The surface this antibody Fv covers is largely helical, with hydrophobic side chains among polar and charged ones. It belongs to a prefoldin subunit from Anaeramoeba flamelloides, or possibly one domain of it. All structures and binding outcomes here are computed, not measured.

Target sequence: MEIYASKKVIESIYRVQETVKTLEAKYRHASNVLYYKKDDHKRASLALQTLKKLDENDITYRSFGMMFIQVPAPKLLEYKQGVVDNFEKEIKHLEKEIDTIGKQIIQNQDKLVKLVEGAKKKKK

Starting antibody: VH: EVQLVESGGGVVQPGRSLRLSCAASGFTFLFANMHWVRQAPGKGLEWVAVIDTTPPKQYYADSVKGRFTISRDNSKSTLYLQMNNLRAEDTAVYYCARLQTGVNIPKLVLIVYLDYWGQGTLVTVSS VL: QSVLTQPPSVSAAPGQKVTISCSGSSSLIGDGTVSWYQQLPGTAPKLLIYDDSKRPSGIPDRFSGSKSGTSATLGITGLQTGDEADYYCGTYDSSKKRFVFGGGTKLTVL

Predicted starting complex, target first:
Amino acid sequence: MEIYASKKVIESIYRVQETVKTLEAKYRHASNVLYYKKDDHKRASLALQTLKKLDENDITYRSFGMMFIQVPAPKLLEYKQGVVDNFEKEIKHLEKEIDTIGKQIIQNQDKLVKLVEGAKKKKK
Amino acid sequence: EVQLVESGGGVVQPGRSLRLSCAASGFTFLFANMHWVRQAPGKGLEWVAVIDTTPPKQYYADSVKGRFTISRDNSKSTLYLQMNNLRAEDTAVYYCARLQTGVNIPKLVLIVYLDYWGQGTLVTVSS
Amino acid sequence: QSVLTQPPSVSAAPGQKVTISCSGSSSLIGDGTVSWYQQLPGTAPKLLIYDDSKRPSGIPDRFSGSKSGTSATLGITGLQTGDEADYYCGTYDSSKKRFVFGGGTKLTVL
Repeated sequence: MEIYASKKVIESIYRVQETVKTLEAKYRHASNVLYYKKDDHKRASLALQTLKKLDENDITYRSFGMMFIQVPAPKLLEYKQGVVDNFEKEIKHLEKEIDTIGKQIIQNQDKLVKLVEGAKKKKK
Repeated sequence: EVQLVESGGGVVQPGRSLRLSCAASGFTFLFANMHWVRQAPGKGLEWVAVIDTTPPKQYYADSVKGRFTISRDNSKSTLYLQMNNLRAEDTAVYYCARLQTGVNIPKLVLIVYLDYWGQGTLVTVSS
Repeated sequence: QSVLTQPPSVSAAPGQKVTISCSGSSSLIGDGTVSWYQQLPGTAPKLLIYDDSKRPSGIPDRFSGSKSGTSATLGITGLQTGDEADYYCGTYDSSKKRFVFGGGTKLTVL
């Protein structure tokens, strides 16, 4: 074993490696959350399409805890549109977050390679 | 589960072109350096090309440089190999493979290996 | 020819031990890490050993790897007929950003 790197260089390598692991976990979590949010958005969008077929005088119900309450069709349509719009906003935020984390992962992976290669060159 | 599935192989005449695809699933494709490795009938493994991620750069074996182009579509998690001006010696099974990396800190070296391989797709270049 | 040199073939009886060598330059083997790949007849290669001596999950401990100087060694104990395969060593040339394979070794059991 022919290691000549200082203790501080080795500690830097460990820190960057841990940073990459942390960022990768955050990326996987955010990607998984995004996957389910897109599925939720799709289901809410289909329900909204179904509600748009209702006459304004039709009686509808929405869940309220463990029970249902009576809601006029136009009011339920407005509520479901708001749910769809909120999913769209959350999806945009998650996509931006995932992009930011991905760039950070790539930057730290490059840093790790450079630290290891720099330590290798000094020992030669 | 990590899966790599090659497609696009077939029989072609010398001088013609062929495009191979490798569909990836079960991992974050964006972060993976991807490789093509080929094996002529009855012969050993020959590394062909790599496309890395930071920055996206391509590297080729001398035997294919100028004729083959490796590329990726991260939105489709798909790796490609465009093979132009094919020759008889390009006849082989073509594998895609994922590069895995790490650091062996006591030795201060990179750990680098091909951890998952596809099933391969056969390319035959014949008159 | 290959920059990583392996014997073209080795053989041994069931239950015995065999070793397969892989020789190369100091930059490829000495200063790098070696991986080994098993290719059973008619199948794709499979990772067997990485980081000179580590086994991925699912690889039995009768497969071992070691490295000394510019030579790496794959060891297989308790040979089985199902171990009959081609075995390749591989390294990554970080200066050229390319992977390099040995020429391969055909293991015959019996």

Numbering runs sequentially along each chain, without an antibody scheme. The starting design is the first running best.

Assume heavy-chain phenylalanine 31 to tyrosine, threonine 54 to valine and leucine 110 to serine are introduced. Is binding predicted to drop?

Result: Yes, it is predicted to drop. Originally, heavy-chain Phe31 rests against target Tyr27, Gly102 and Ile105, and heavy-chain Leu110 against target Val113 and Val116. The mutant cannot be placed reliably, so a penalty for added polarity at these patches is only an inference.

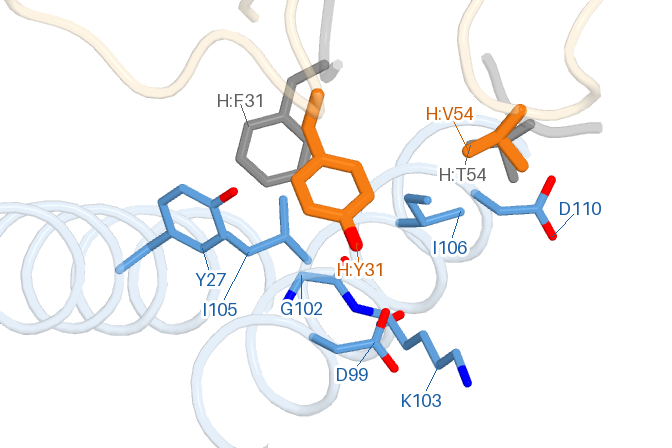
Heavy-chain phenylalanine 31 to tyrosine and threonine 54 to valine near target Tyr27 and Ile106, with old side chains gray, new ones orange and target residues blue. In every panel, a dashed line is a polar contact in that particular model; the text counts only contacts that most of the models share.

How is the thermodynamic favourability of binding affected by heavy-chain isoleucine 105 to leucine and light-chain aspartate 31 to serine?

Result: It is predicted to stay about level, leaving the running best unchanged. Leucine, like isoleucine, meets target Ile13 and Tyr14. Serine loses aspartate's packing against target Lys120 but keeps the backbone hydrogen bond, suggesting that the negative charge is dispensable.

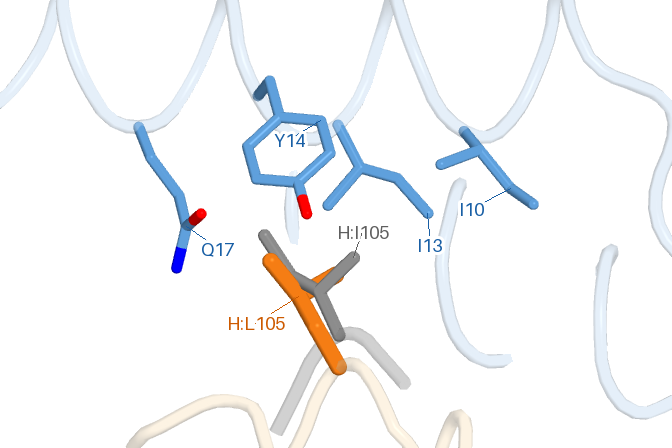
Heavy-chain isoleucine 105 to leucine, beside target Ile13 and Tyr14.

Weaker or stronger: the binder with heavy-chain valine 103 to tyrosine, isoleucine 105 to valine and leucine 108 to phenylalanine?

Result: Far weaker, by prediction. The original trio covers target Leu112 and Val116, Ile13 and Tyr14, and Ile3 and Ala5, respectively. Two new rings may crowd this hydrophobic patch, but no dependable model of the mutant complex confirms that.

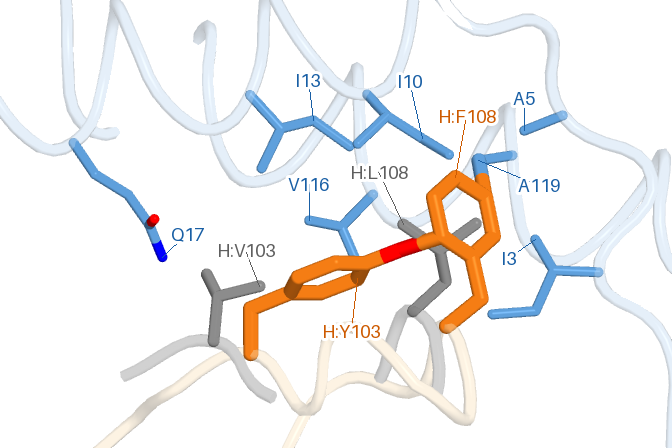
Heavy-chain valine 103 to tyrosine and leucine 108 to phenylalanine, among target Ile3, Ile13 and Val116.

Does the mutant with heavy-chain phenylalanine 31 to leucine and light-chain aspartate 31 to glycine bind less or more avidly than the running best?

Result: About equally avidly in the model, and it is not kept. Leucine retains only target Ile105 from the ring's contacts, while glycine merely grazes target Lys120. A smaller nonpolar side chain seems tolerable at heavy-chain 31.

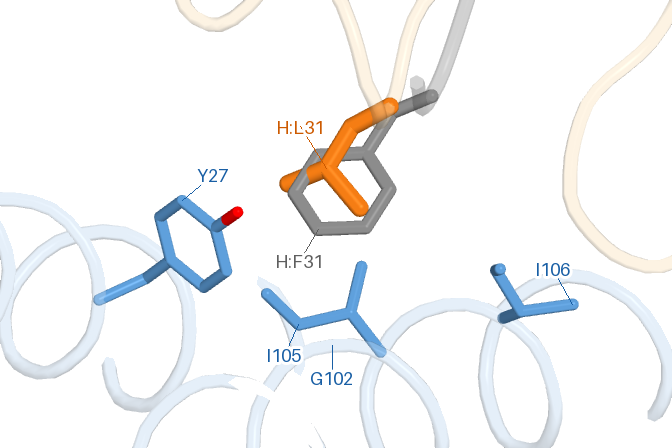
Heavy-chain phenylalanine 31 to leucine, near target Tyr27 and Ile105.

Suppose heavy-chain phenylalanine 31 to histidine and proline 106 to alanine are introduced. Is binding predicted to drop?

Result: Yes, predicted binding falls. The proline only brushes target Ile3, so putting polar histidine in place of the well-packed phenylalanine is the likelier cause. The mutant's placement is too uncertain to tell.

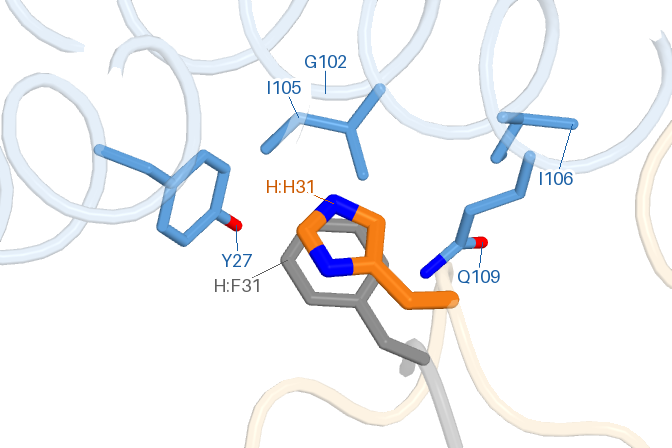
Heavy-chain phenylalanine 31 to histidine, near target Tyr27, Ile105 and Gln109.

What happens to the favourability of binding with heavy-chain proline 106 to glutamate and light-chain proline 56 to alanine?

Result: It is computed to be essentially unaffected, and neither edit is kept. Neither new residue holds a steady target contact, and the prolines have little or none to lose.

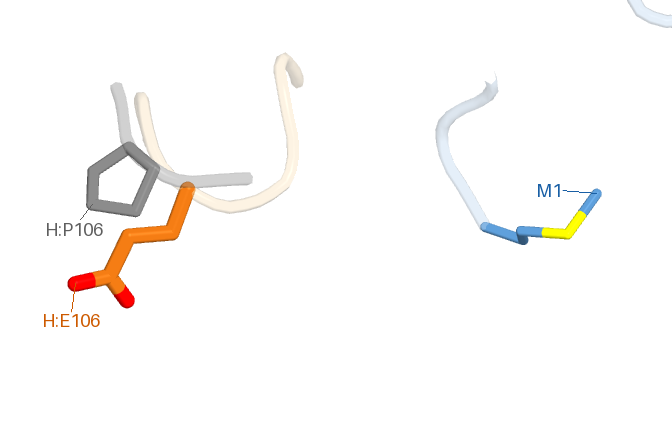
Heavy-chain proline 106 to glutamate, with target Met1.

Weaker or stronger: the mutant with heavy-chain phenylalanine 31 to leucine, proline 106 to arginine and leucine 108 to isoleucine?

Result: Neither, by prediction, so the starting design remains the running best. Leucine lies against target Ile105 and Ile106, again apparently an adequate substitute for phenylalanine. Arginine finds no lasting partner, and heavy-chain 108 leaves target Ile3 and Ala5 to skim Val116, Ala119 and Lys120.

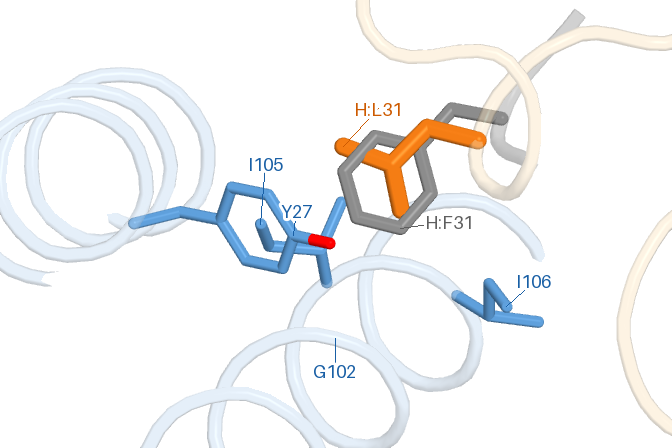
Heavy-chain phenylalanine 31 to leucine, beside target Ile105 and Ile106.

With heavy-chain threonine 28 to isoleucine, threonine 54 to serine and leucine 108 to isoleucine, does the antibody bind less or more avidly than the running best?

Result: More avidly, the model predicts, and this becomes the running best. Heavy-chain Ile28 keeps the contact with target Tyr27, and heavy-chain Ser54 settles against target Ile106, which threonine hardly reaches. Heavy-chain Ile108 trades target Ile3 and Ala5 for Ile10 and Val116, while heavy-chain Val103 gains target Ile13. Closer packing on the helices plausibly helps, though no single edit can take the credit.

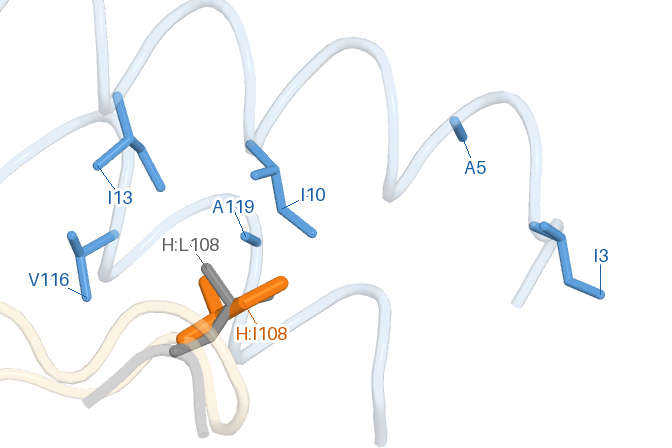
Heavy-chain leucine 108 to isoleucine, among target Ile3, Ala5, Ile10 and Val116.

Assume heavy-chain serine 54 to threonine and leucine 110 to tyrosine are made. Is binding predicted to drop?

Result: Yes, a drop is predicted. Threonine loosens the contact with target Ile106. Tyrosine leans on target Val113 and hydrogen-bonds to its backbone, but gives up leucine's contact with target Val116. Heavy-chain Val103 also loses target Ile13. The new bond apparently cannot repay the lost packing.

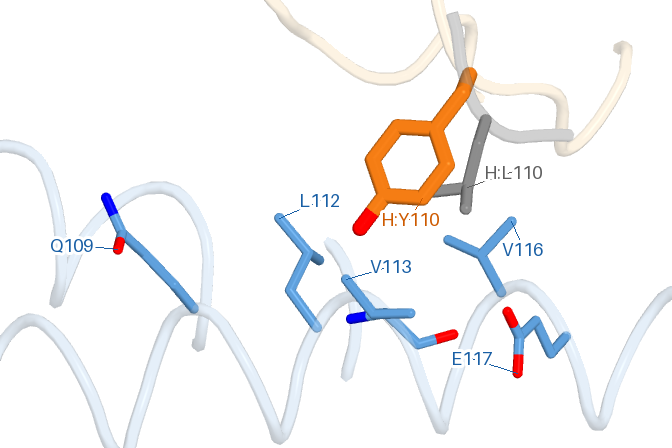
Heavy-chain leucine 110 to tyrosine, beside target Val113 and Val116.

How does the favourability of binding respond to heavy-chain leucine 30 to glutamine, aspartate 52 to leucine and lysine 107 to arginine?

Result: It is predicted to go down. Glutamine hydrogen-bonds to target Tyr27, and heavy-chain Ser54 to the backbone of target Ile106, while the new leucine and arginine make no steady contact. Heavy-chain Ile108 loses target Ile10, which may outweigh both bonds.

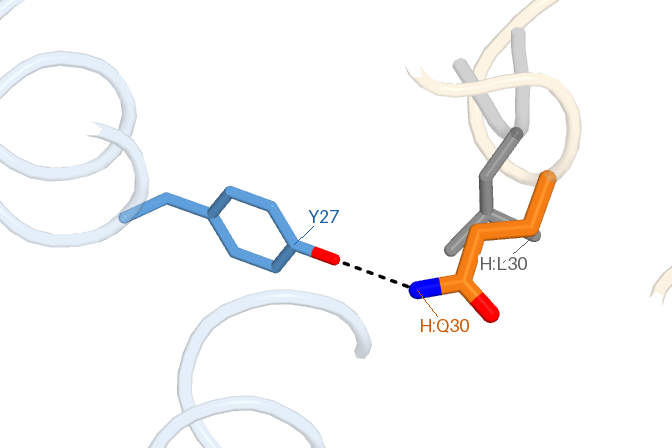
Heavy-chain leucine 30 to glutamine, with target Tyr27.

Weaker or stronger: the binder with heavy-chain leucine 110 to alanine and light-chain glycine 32 to aspartate?

Result: Weaker, as modelled. Aspartate forms a salt bridge with target Lys120, and heavy-chain Leu30 and Ile108 gain target Tyr27 and Ala119, respectively. Yet alanine scarcely reaches target Val116, suggesting that leucine's hydrophobic cover matters more than these gains.

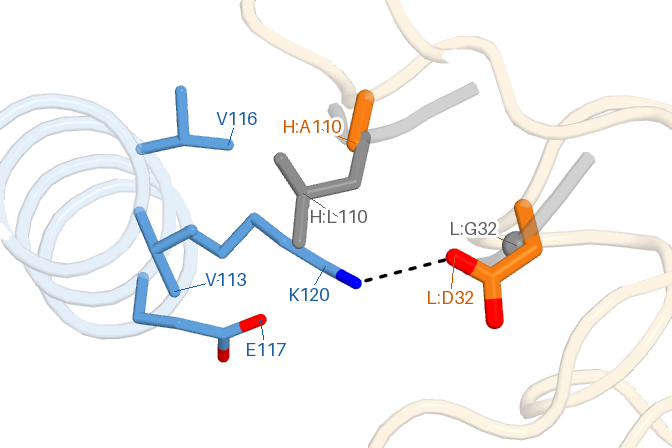
Heavy-chain leucine 110 to alanine and light-chain glycine 32 to aspartate, near target Val116 and Lys120.

Would the mutant with heavy-chain phenylalanine 31 to aspartate and leucine 110 to proline bind less or more avidly than the running best?

Result: Far less avidly, by prediction. The edits replace the ring that spans target Tyr27, Gly102, Ile105 and Ile106 and the leucine that covers target Val116. No trustworthy bound structure emerges, but burying a charge is generally costly, and proline may distort the loop.

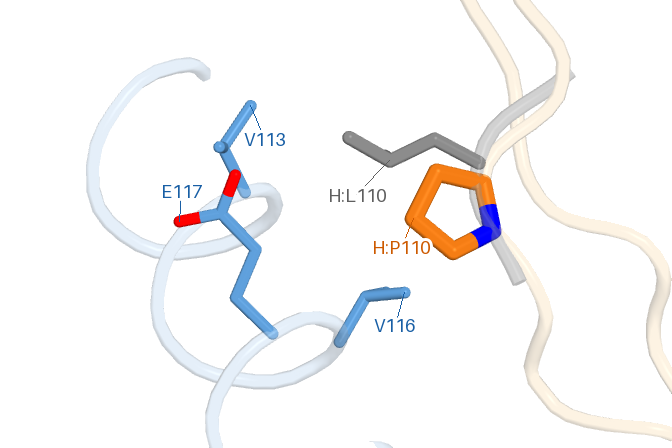
Heavy-chain leucine 110 to proline, overlaid on the running best's pose near target Val113 and Val116.

Suppose heavy-chain proline 55 to glycine and tyrosine 113 to serine are introduced with light-chain proline 56 to alanine. Is binding predicted to drop?

Result: No, it is predicted to rise, and all three edits join the running best. None of these positions steadily touches the target before or after, and heavy-chain Val103 loses target Ile13. The contacts do not explain the gain.

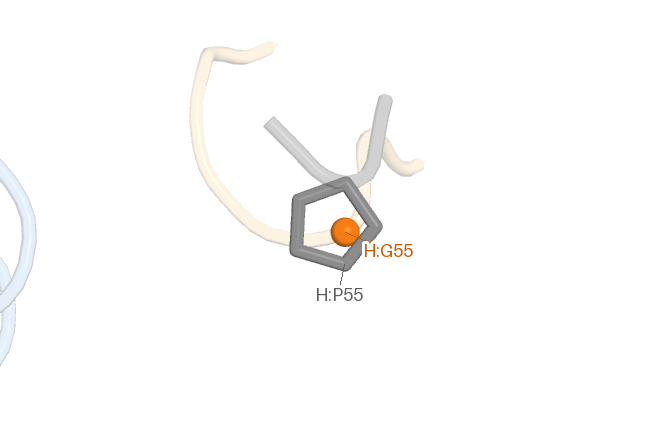
Heavy-chain proline 55 to glycine, with no target residue close enough to draw.

How is the thermodynamic favourability of binding affected by heavy-chain leucine 99 to alanine and lysine 107 to arginine?

Result: It is predicted to go up, and both edits are kept. Lysine only brushes target Ile3, whereas arginine makes a backbone hydrogen bond with target Lys123. Heavy-chain Phe31 and Thr53 gain hydrogen bonds to target Gln109, and heavy-chain Ser54 meets target Asp110, although light-chain Asp31 loses its bond to target Lys120. Heavy-chain 99 has no steady contact either way, so the loops may have shifted. The same arginine appears in an earlier losing mutant and cannot be credited alone.

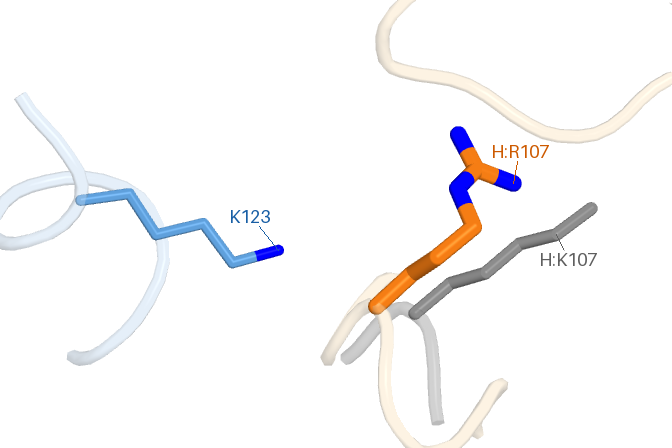
Heavy-chain lysine 107 to arginine, with target Lys123.

This mutant is the overall best, predicted to bind far better than the start, with moderate confidence in its modelled interface.

Final antibody: VH: EVQLVESGGGVVQPGRSLRLSCAASGFIFLFANMHWVRQAPGKGLEWVAVIDTSGPKQYYADSVKGRFTISRDNSKSTLYLQMNNLRAEDTAVYYCARAQTGVNIPRIVLIVSLDYWGQGTLVTVSS VL: QSVLTQPPSVSAAPGQKVTISCSGSSSLIGDGTVSWYQQLPGTAPKLLIYDDSKRASGIPDRFSGSKSGTSATLGITGLQTGDEADYYCGTYDSSKKRFVFGGGTKLTVL

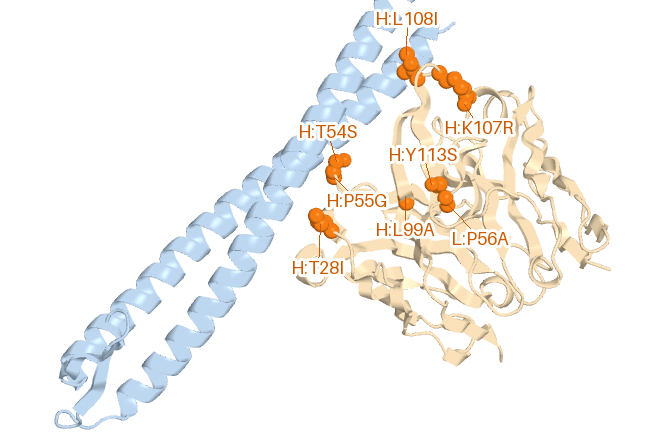
The final complex, with the target pale blue, the antibody pale orange and side chains that differ from the start as orange spheres.

For this target, the predictions favour hydrophobic cover of two patches. At target Tyr27, Ile105 and Ile106, they favour phenylalanine or leucine at heavy-chain 31, accompanied in the best design by heavy-chain Ile28, Leu30 and a small Ser54. Across target Ile10, Ile13, Tyr14, Leu112, Val113 and Val116, they favour branched aliphatic heavy-chain residues: Val103, isoleucine or leucine at 105, Ile108 and Leu110. Polar contacts complete the modelled interface, pairing heavy-chain Thr53 and Arg107 with target Gln109 and Lys123, and light-chain Ser94 and Lys97 with target Lys120 and Glu117.

Although every mutant combines edits, the predictions argue against polar or charged groups at heavy-chain 31, aromatic rings together at heavy-chain 103 and 108, and every tested replacement of heavy-chain Leu110. They also discourage giving up hydrophobic packing to gain a hydrogen bond or salt bridge.